# Designing an antibody against ferrous iron transport protein A

The target is ferrous iron transport protein A from Clostridium: MGGIPLTFLNIGEKGIVEIIEGSDTITKRLYEMGINKGSNIEIVKNDFGPLIVSLTGSRIAISKGLAQKILINKR

The starting antibody Fv, numbered sequentially along each chain, is: VH: QVQLVQSGAEVRKPGASVTVSCKTSGYTFTGYNLVWVRQAPGQGLEWMGVIEPDDGKTYFAQKFKGRVTLTRDTSTSTVFMELSSLRSDDTAIYYCARPKDPDIPFMEYNALKFWGQGTLVTVSS VL: DIVMTQSPLSLPVTPGEAASISCRSSQSLLVSLGISFLDWYLQKPGQSPQLLIYLDSRRNTGVPHRFSGSGSGTEFTLKISRVEAEDVGVYYCMQSLKGYTFGQGTKVEIK

All structures and binding outcomes here come from computation, and none has been measured.

## Heavy-chain CDR3 and light-chain CDR1

Does heavy-chain P105E + light-chain L33N undermine what the starting design does well? Pro105 only grazes target Arg29, and Leu33 has no lasting contact.

Prediction: Yes, it undermines modelled binding. Neither new residue holds on to the target, so contacts explain little. The starting design remains the running best.

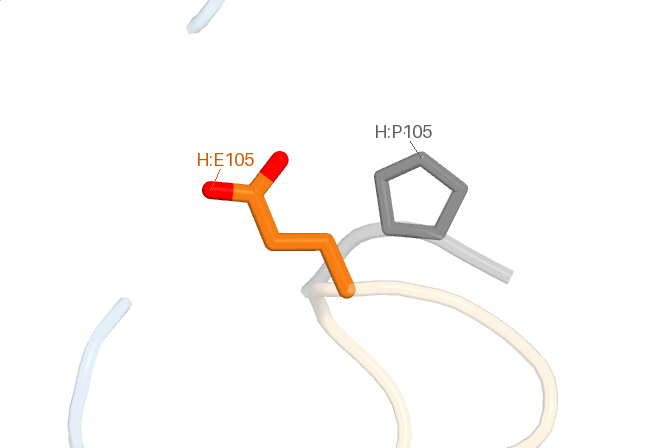
Heavy-chain P105E has no target residue near enough to draw; close-ups show old side chains in gray, new ones in orange and target residues in blue. The close-ups each come from a single predicted structure, whose polar contacts are dashed; the description keeps to bonds found in a majority of the models.

Would the antibody be predicted to bind better or worse after light-chain L29W + L30F + S32L? Leu29 brushes target Arg59, Leu30 and Ser32 hydrogen-bond to it through their backbones, and Ser32 also rests against target Ile60.

Prediction: Worse, apparently. The pose shifts, with Trp29 meeting target Ile52 and Arg59, Phe30 meeting Ile60, and Leu32 meeting Met33. The loop's backbone bonds to Arg59 disappear, and the added packing probably cannot repay that loss.

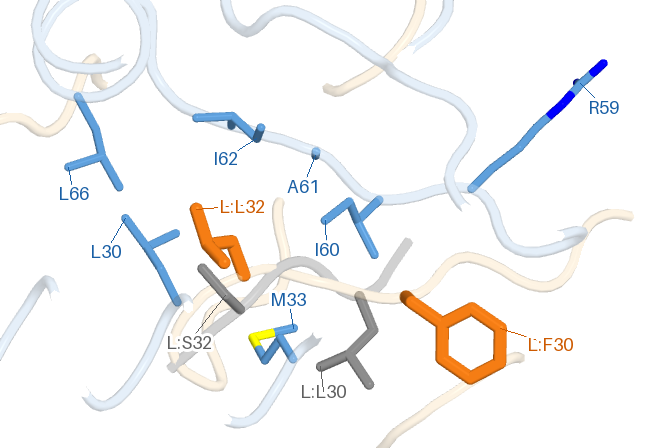
Light-chain S32L + L30F near target Met33, Arg59 and Ile60, with the old binder laid onto the new pose.

Is the antibody expected to be a worse binder after heavy-chain P105E + F106L? Pro105 skims target Arg29, while Phe106 lies against target Ile26, Arg29 and Leu66 and makes a backbone hydrogen bond to Ser63.

Prediction: Yes, it is expected to bind worse. Glu105 forms no salt bridge with Arg29, and Leu106 keeps only faint contacts. Leucine may be too small to replace the ring.

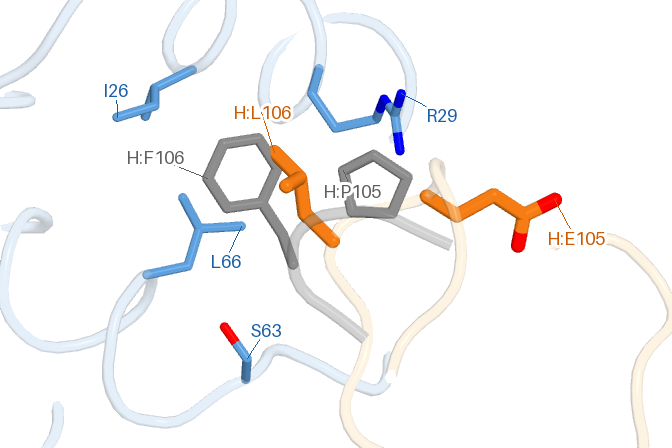
Heavy-chain F106L + P105E beside target Ile26, Arg29, Ser63 and Leu66.

## Around the target's Asp47 to Pro50 loop

How is predicted binding affected by heavy-chain Y59E + F106L + light-chain L30S? Tyr59 covers target Asp47 and Phe48, Phe106 sits against target Ile26, Arg29 and Leu66, and Leu30's backbone bonds to target Arg59.

Prediction: Negatively, by a large margin. No reliable pose emerges. Two aromatic contacts are removed at once, and glutamate could repel Asp47.

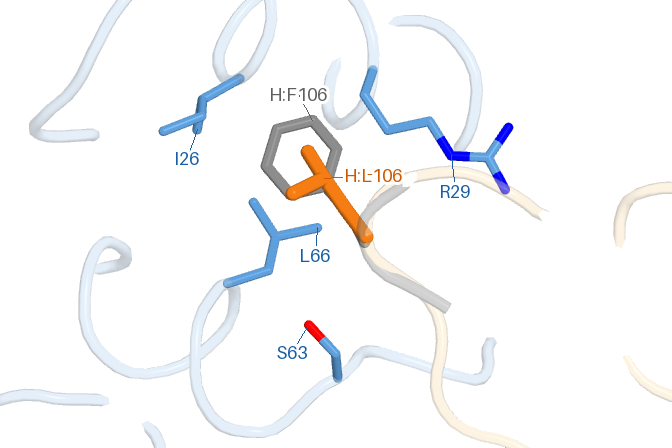
Heavy-chain F106L with target Ile26, Arg29, Ser63 and Leu66.

How does the heavy-chain E52K + E108D variant stack up against the running best? Glu52 lightly touches target Asp47, Phe48 and Lys64. Glu108 contacts target Pro50 and Ser63 and hydrogen-bonds to Lys64's backbone.

Prediction: Far behind it. The antibody cannot be placed with confidence. Reversing a charge near Lys64 is a plausible cause.

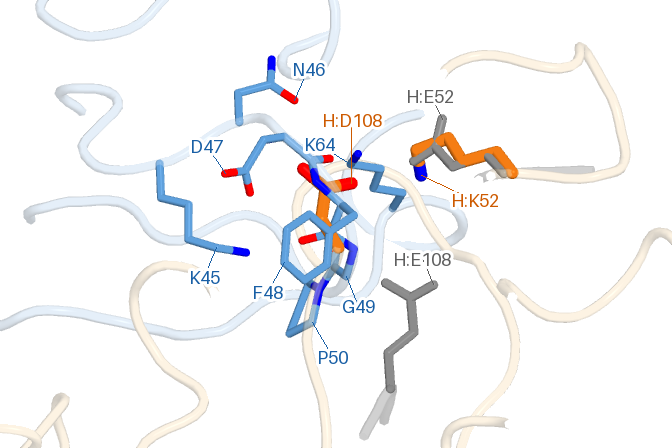
Heavy-chain E108D + E52K laid onto the earlier pose, near target Asp47, Phe48, Pro50 and Lys64.

Does heavy-chain M107F + E108D + light-chain K98L undermine the running best? Met107 and Lys98 have no steady contacts, while Glu108 engages target Pro50, Ser63 and Lys64.

Prediction: No, it builds on it, and all three mutations carry forward. Phe107 reaches target Ala61, Leu98 lies against target Lys45, and Asp108 preserves glutamate's contacts. The added nonpolar packing may explain the gain. Aspartate's fit here also casts suspicion on E52K in the previous variant.

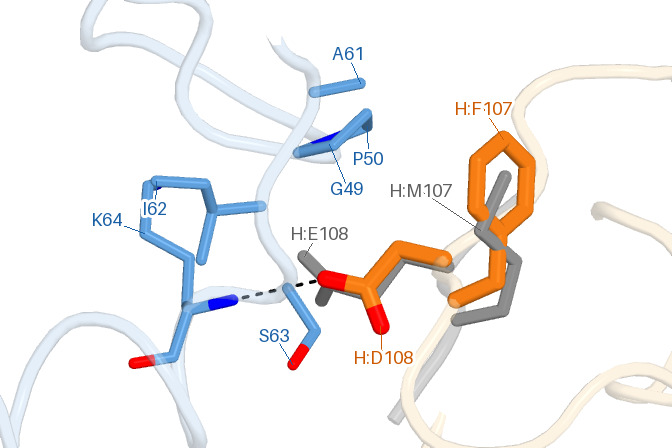
Heavy-chain E108D + M107F beside target Pro50, Ala61, Ser63 and Lys64.

Would computed binding be better or worse after heavy-chain Y59L + light-chain L97I + Y100F? Tyr59 touches target Asp47 and Phe48, Leu97 touches target Ile52, and Tyr100 also meets Phe48.

Prediction: Much worse, with no dependable pose. These mutations look mild, but together they may disturb the fit around Phe48 and Ile52.

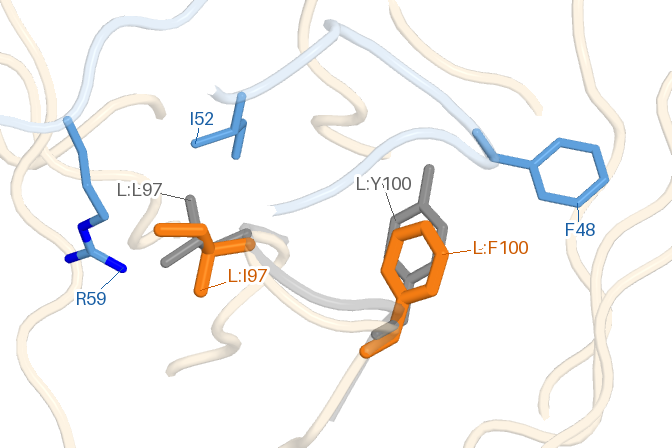
Light-chain L97I + Y100F with target Phe48, Ile52 and Arg59.

Is the antibody predicted to be a worse binder after heavy-chain F107L + light-chain L29Y + F37L? Phe107 contacts target Ala61, Leu29 grazes target Arg59, and Phe37 covers target Pro50 and Ala61.

Prediction: Yes, its modelled binding is far worse. Leu107 only skims target Ser63, Leu37 scarcely reaches Pro50, and Tyr29 finds no stable partner. Although light-chain Val31 now meets Ala61, losing both rings probably leaves this nonpolar patch poorly covered.

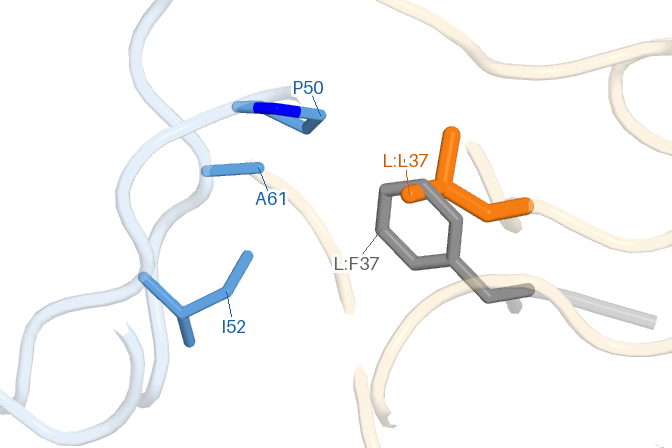
Light-chain F37L near target Pro50, Ile52 and Ala61.

What happens to predicted binding with heavy-chain Y59W + F107Y + N110R? Tyr59 rests on target Asp47 and Phe48, Phe107 rests on target Ala61, and Asn110 lightly touches target Lys45 and Phe48 through Pro50.

Prediction: It suffers badly. Trp59 keeps tyrosine's partners, but Tyr107 leaves Ala61 and heavy-chain Phe106 loses a contact with target Thr25. Arg110 forms a salt bridge with Asp47 and meets Phe48 and Pro50, yet sits close to positive Lys45. Repulsion and lost packing may outweigh the bridge.

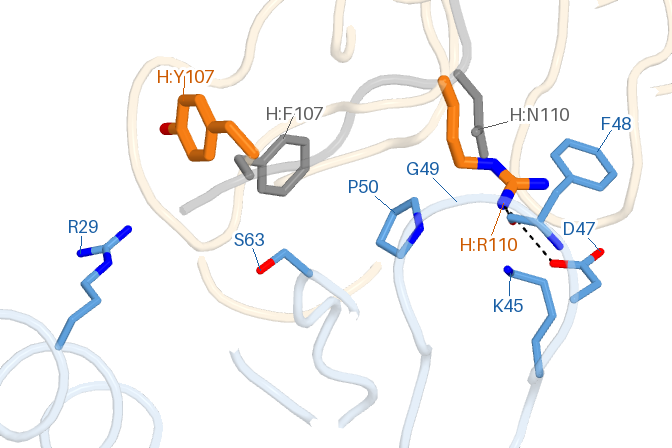
Heavy-chain N110R + F107Y near target Arg29, Lys45, Asp47, Phe48 and Pro50.

How does the heavy-chain V50Y + Y59N + light-chain L97E variant compare with the running best? Val50 and Tyr59 both contact target Phe48, Tyr59 also touches Asp47, and Leu97 meets target Ile52.

Prediction: Far behind it, with no trustworthy pose. Tyrosine could crowd Phe48, asparagine offers it little nonpolar surface, and glutamate puts a charge against Ile52.

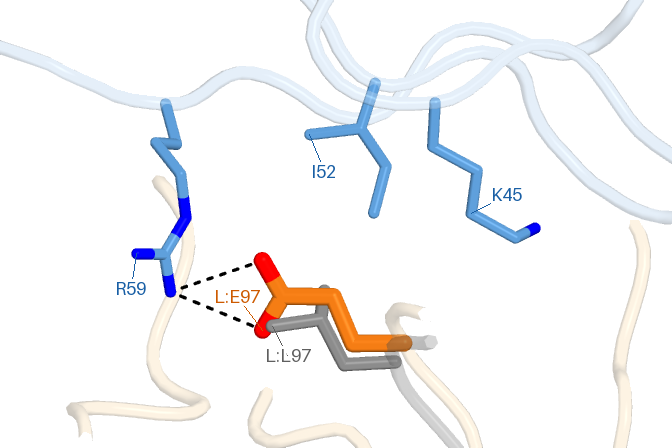
Light-chain L97E with target Lys45, Ile52 and Arg59.

## The target's Arg59 strand and its neighbors

Does heavy-chain P105E + F106L + light-chain V31T undermine the running best? Pro105 brushes target Arg29, Phe106 now contacts target Thr25, Arg29 and Leu66, and Val31 lies along target Arg59.

Prediction: Yes, it weakens computed binding. Thr31 keeps Arg59 and adds target Ala61, but Glu105 and Leu106 merely graze Arg29, and light-chain Leu30 loses its bond to Arg59. Reduced packing at 106 is again a likely contributor.

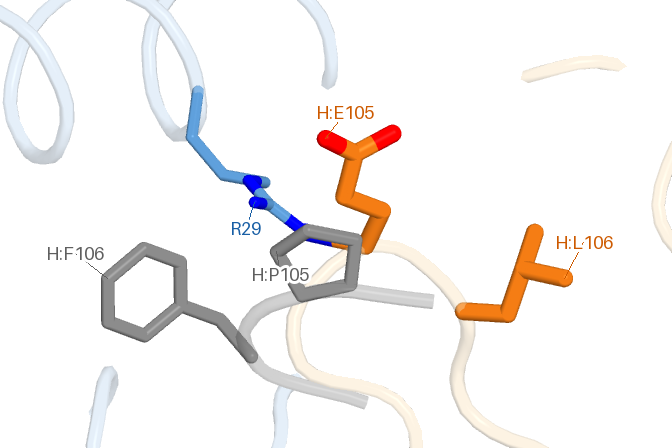
Heavy-chain F106L + P105E near target Arg29, with the old binder laid onto the new pose.

Would the antibody be expected to bind better or worse after heavy-chain N110R + light-chain F37W? Asn110 skims target Lys45 and Phe48 through Pro50, and Phe37 sits against target Pro50 and Ala61.

Prediction: Far worse. No convincing pose is found, perhaps because two larger side chains crowd Pro50 or because arginine again approaches Lys45.

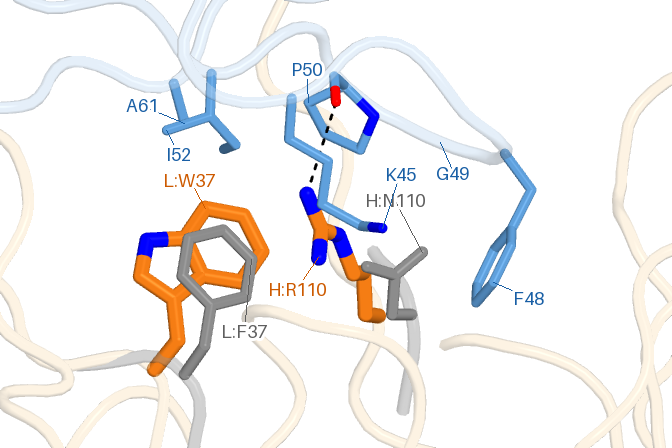
Heavy-chain N110R + light-chain F37W around target Lys45, Phe48, Pro50 and Ala61.

Is the antibody predicted to be a worse binder after heavy-chain P99V + light-chain S32K? Pro99 has no steady contact. Ser32 pairs its backbone with that of target Arg59 and touches Ile60.

Prediction: No, it is expected to bind better, and both mutations join the running best. Lys32 retains serine's contacts and adds target Ser58. Unlike the earlier Leu32 variant, this one extends the packing while keeping the backbone bond, which may matter. Val99 makes no lasting contact, so any effect is presumably indirect.

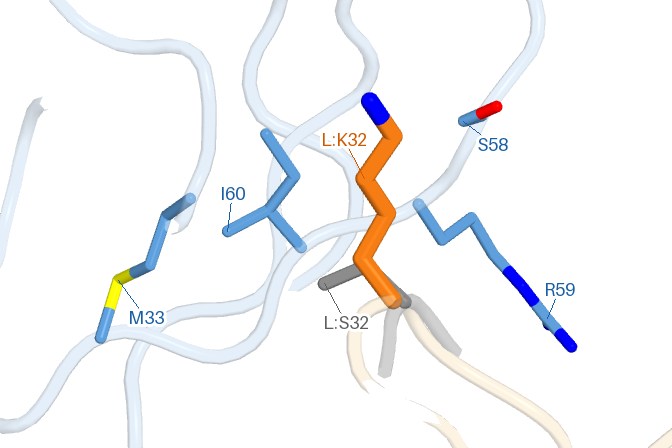
Light-chain S32K beside target Met33, Ser58, Arg59 and Ile60.

How is modelled binding affected by heavy-chain D103P + F106L + light-chain L33N? Asp103 has no stable partner, Phe106 now leans on target Leu66, and Leu33 brushes target Glu32 and Met33.

Prediction: Very negatively. Leu106 only grazes target Ser63 and Leu66, Asn33 scarcely meets Met33, and light-chain Leu30 loses its bond to target Arg59. Pro103 makes no steady contact but could distort its loop, compounding the thinner packing.

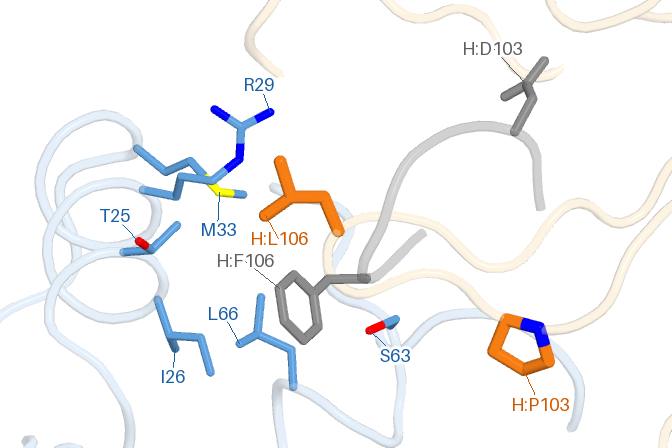
Heavy-chain F106L + D103P near target Arg29, Met33, Ser63 and Leu66.

How does the heavy-chain N33R + F107L + light-chain L97G variant stack up? Asn33 lightly touches target Phe48 and Gly49, Phe107 now just skims target Ser63, and Leu97 contacts target Ile52.

Prediction: Far behind the running best. Arg33 gains packing with Phe48, and Leu107 with target Pro50 and Ala61. However, Gly97 hardly reaches Ile52, and light-chain Ser28 and Leu30 lose their bonds to target Arg59. Uncovering Ile52 may be the larger cost.

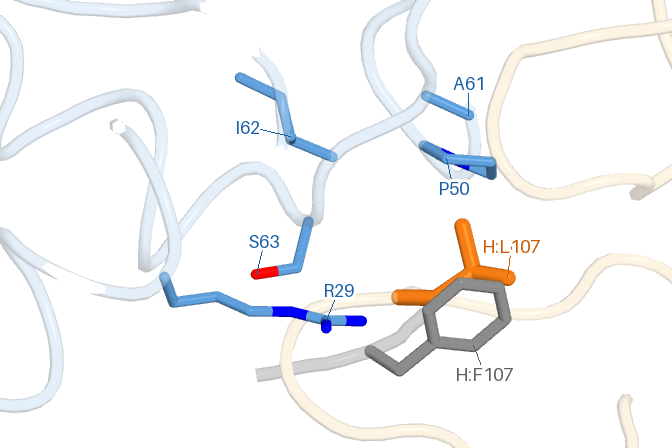
Heavy-chain F107L near target Pro50, Ala61 and Ser63.

Does heavy-chain Y59I + light-chain L33W + L97Y undermine the running best? Tyr59 contacts target Asp47 and Phe48, Leu33 grazes target Glu32 and Met33, and Leu97 rests on target Ile52.

Prediction: No, it improves modelled binding, and all three mutations are kept. Ile59 retains tyrosine's partners, and Trp33 settles against Met33 and target Ile60. Tyr97 still covers Ile52, hydrogen-bonds to target Arg59 and adds a backbone bond to target Lys45.

Elsewhere, heavy-chain Pro105 gains a backbone bond to target Ser63, and Glu52 forms a salt bridge with target Lys64. The gains seem to outweigh both heavy-chain Lys57's approach to that same positive charge and the loss of the bonds from light-chain Ser28 and Leu30 to Arg59.

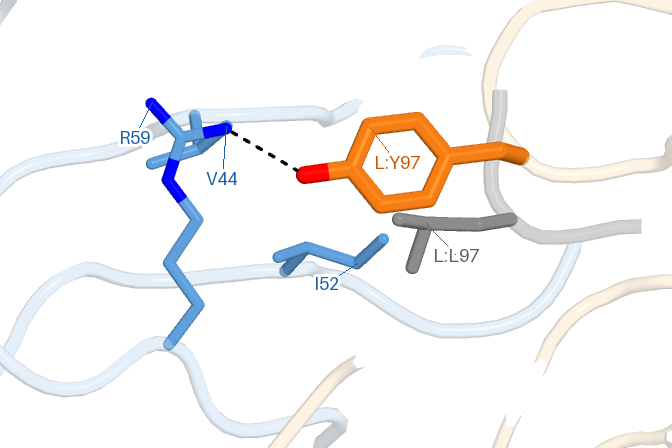
Light-chain L97Y beside target Val44, Ile52 and Arg59.

## What the target wants from a binder

The best design overall combines heavy-chain Y59I + P99V + M107F + E108D with light-chain S32K + L33W + L97Y + K98L. It has a confidently modelled interface and is predicted to bind far better than the start.

Its sequence is: VH: QVQLVQSGAEVRKPGASVTVSCKTSGYTFTGYNLVWVRQAPGQGLEWMGVIEPDDGKTIFAQKFKGRVTLTRDTSTSTVFMELSSLRSDDTAIYYCARVKDPDIPFFDYNALKFWGQGTLVTVSS VL: DIVMTQSPLSLPVTPGEAASISCRSSQSLLVKWGISFLDWYLQKPGQSPQLLIYLDSRRNTGVPHRFSGSGSGTEFTLKISRVEAEDVGVYYCMQSYLGYTFGQGTKVEIK

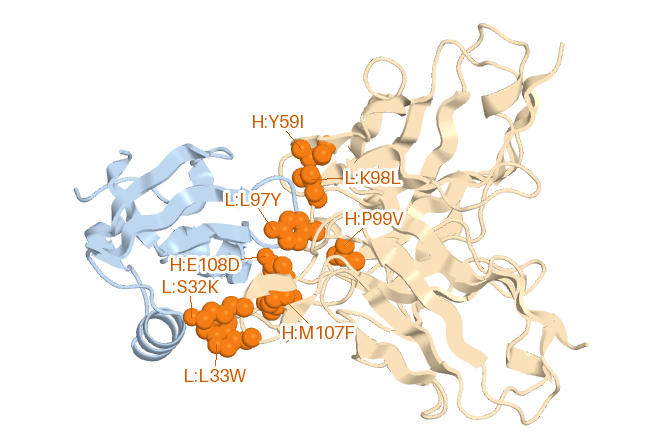
The final complex, with the target pale blue, the binder pale orange and side chains that differ from the start as orange spheres.

No mutation is tested alone, so these preferences are inferences. The predictions favor surrounding target Phe48 with nonpolar surface from heavy-chain Trp47, Val50 and Ile59 and light-chain Tyr100. Shape seems to matter, since the variants with leucine or tryptophan at heavy-chain 59 fare poorly.

Along the target's strands, they favor light-chain aromatics: Phe37 over Pro50, Ile52 and Ala61, Trp33 against Met33 and Ile60, and Tyr97 covering Ile52 while bonding to Arg59. Light-chain 32 should keep its backbone pairing with Arg59, as lysine does. On the heavy chain, they favor phenylalanine at 106, near target Arg29, and at 107, plus acidic residues at 52 and 108 near target Lys64.

The predictions argue against shrinking those phenylalanines to leucine, placing positive charge at heavy-chain 52 or 110 near the target's lysines, putting glycine or glutamate against Ile52, and adding bulk that pulls light-chain 32 away from Arg59.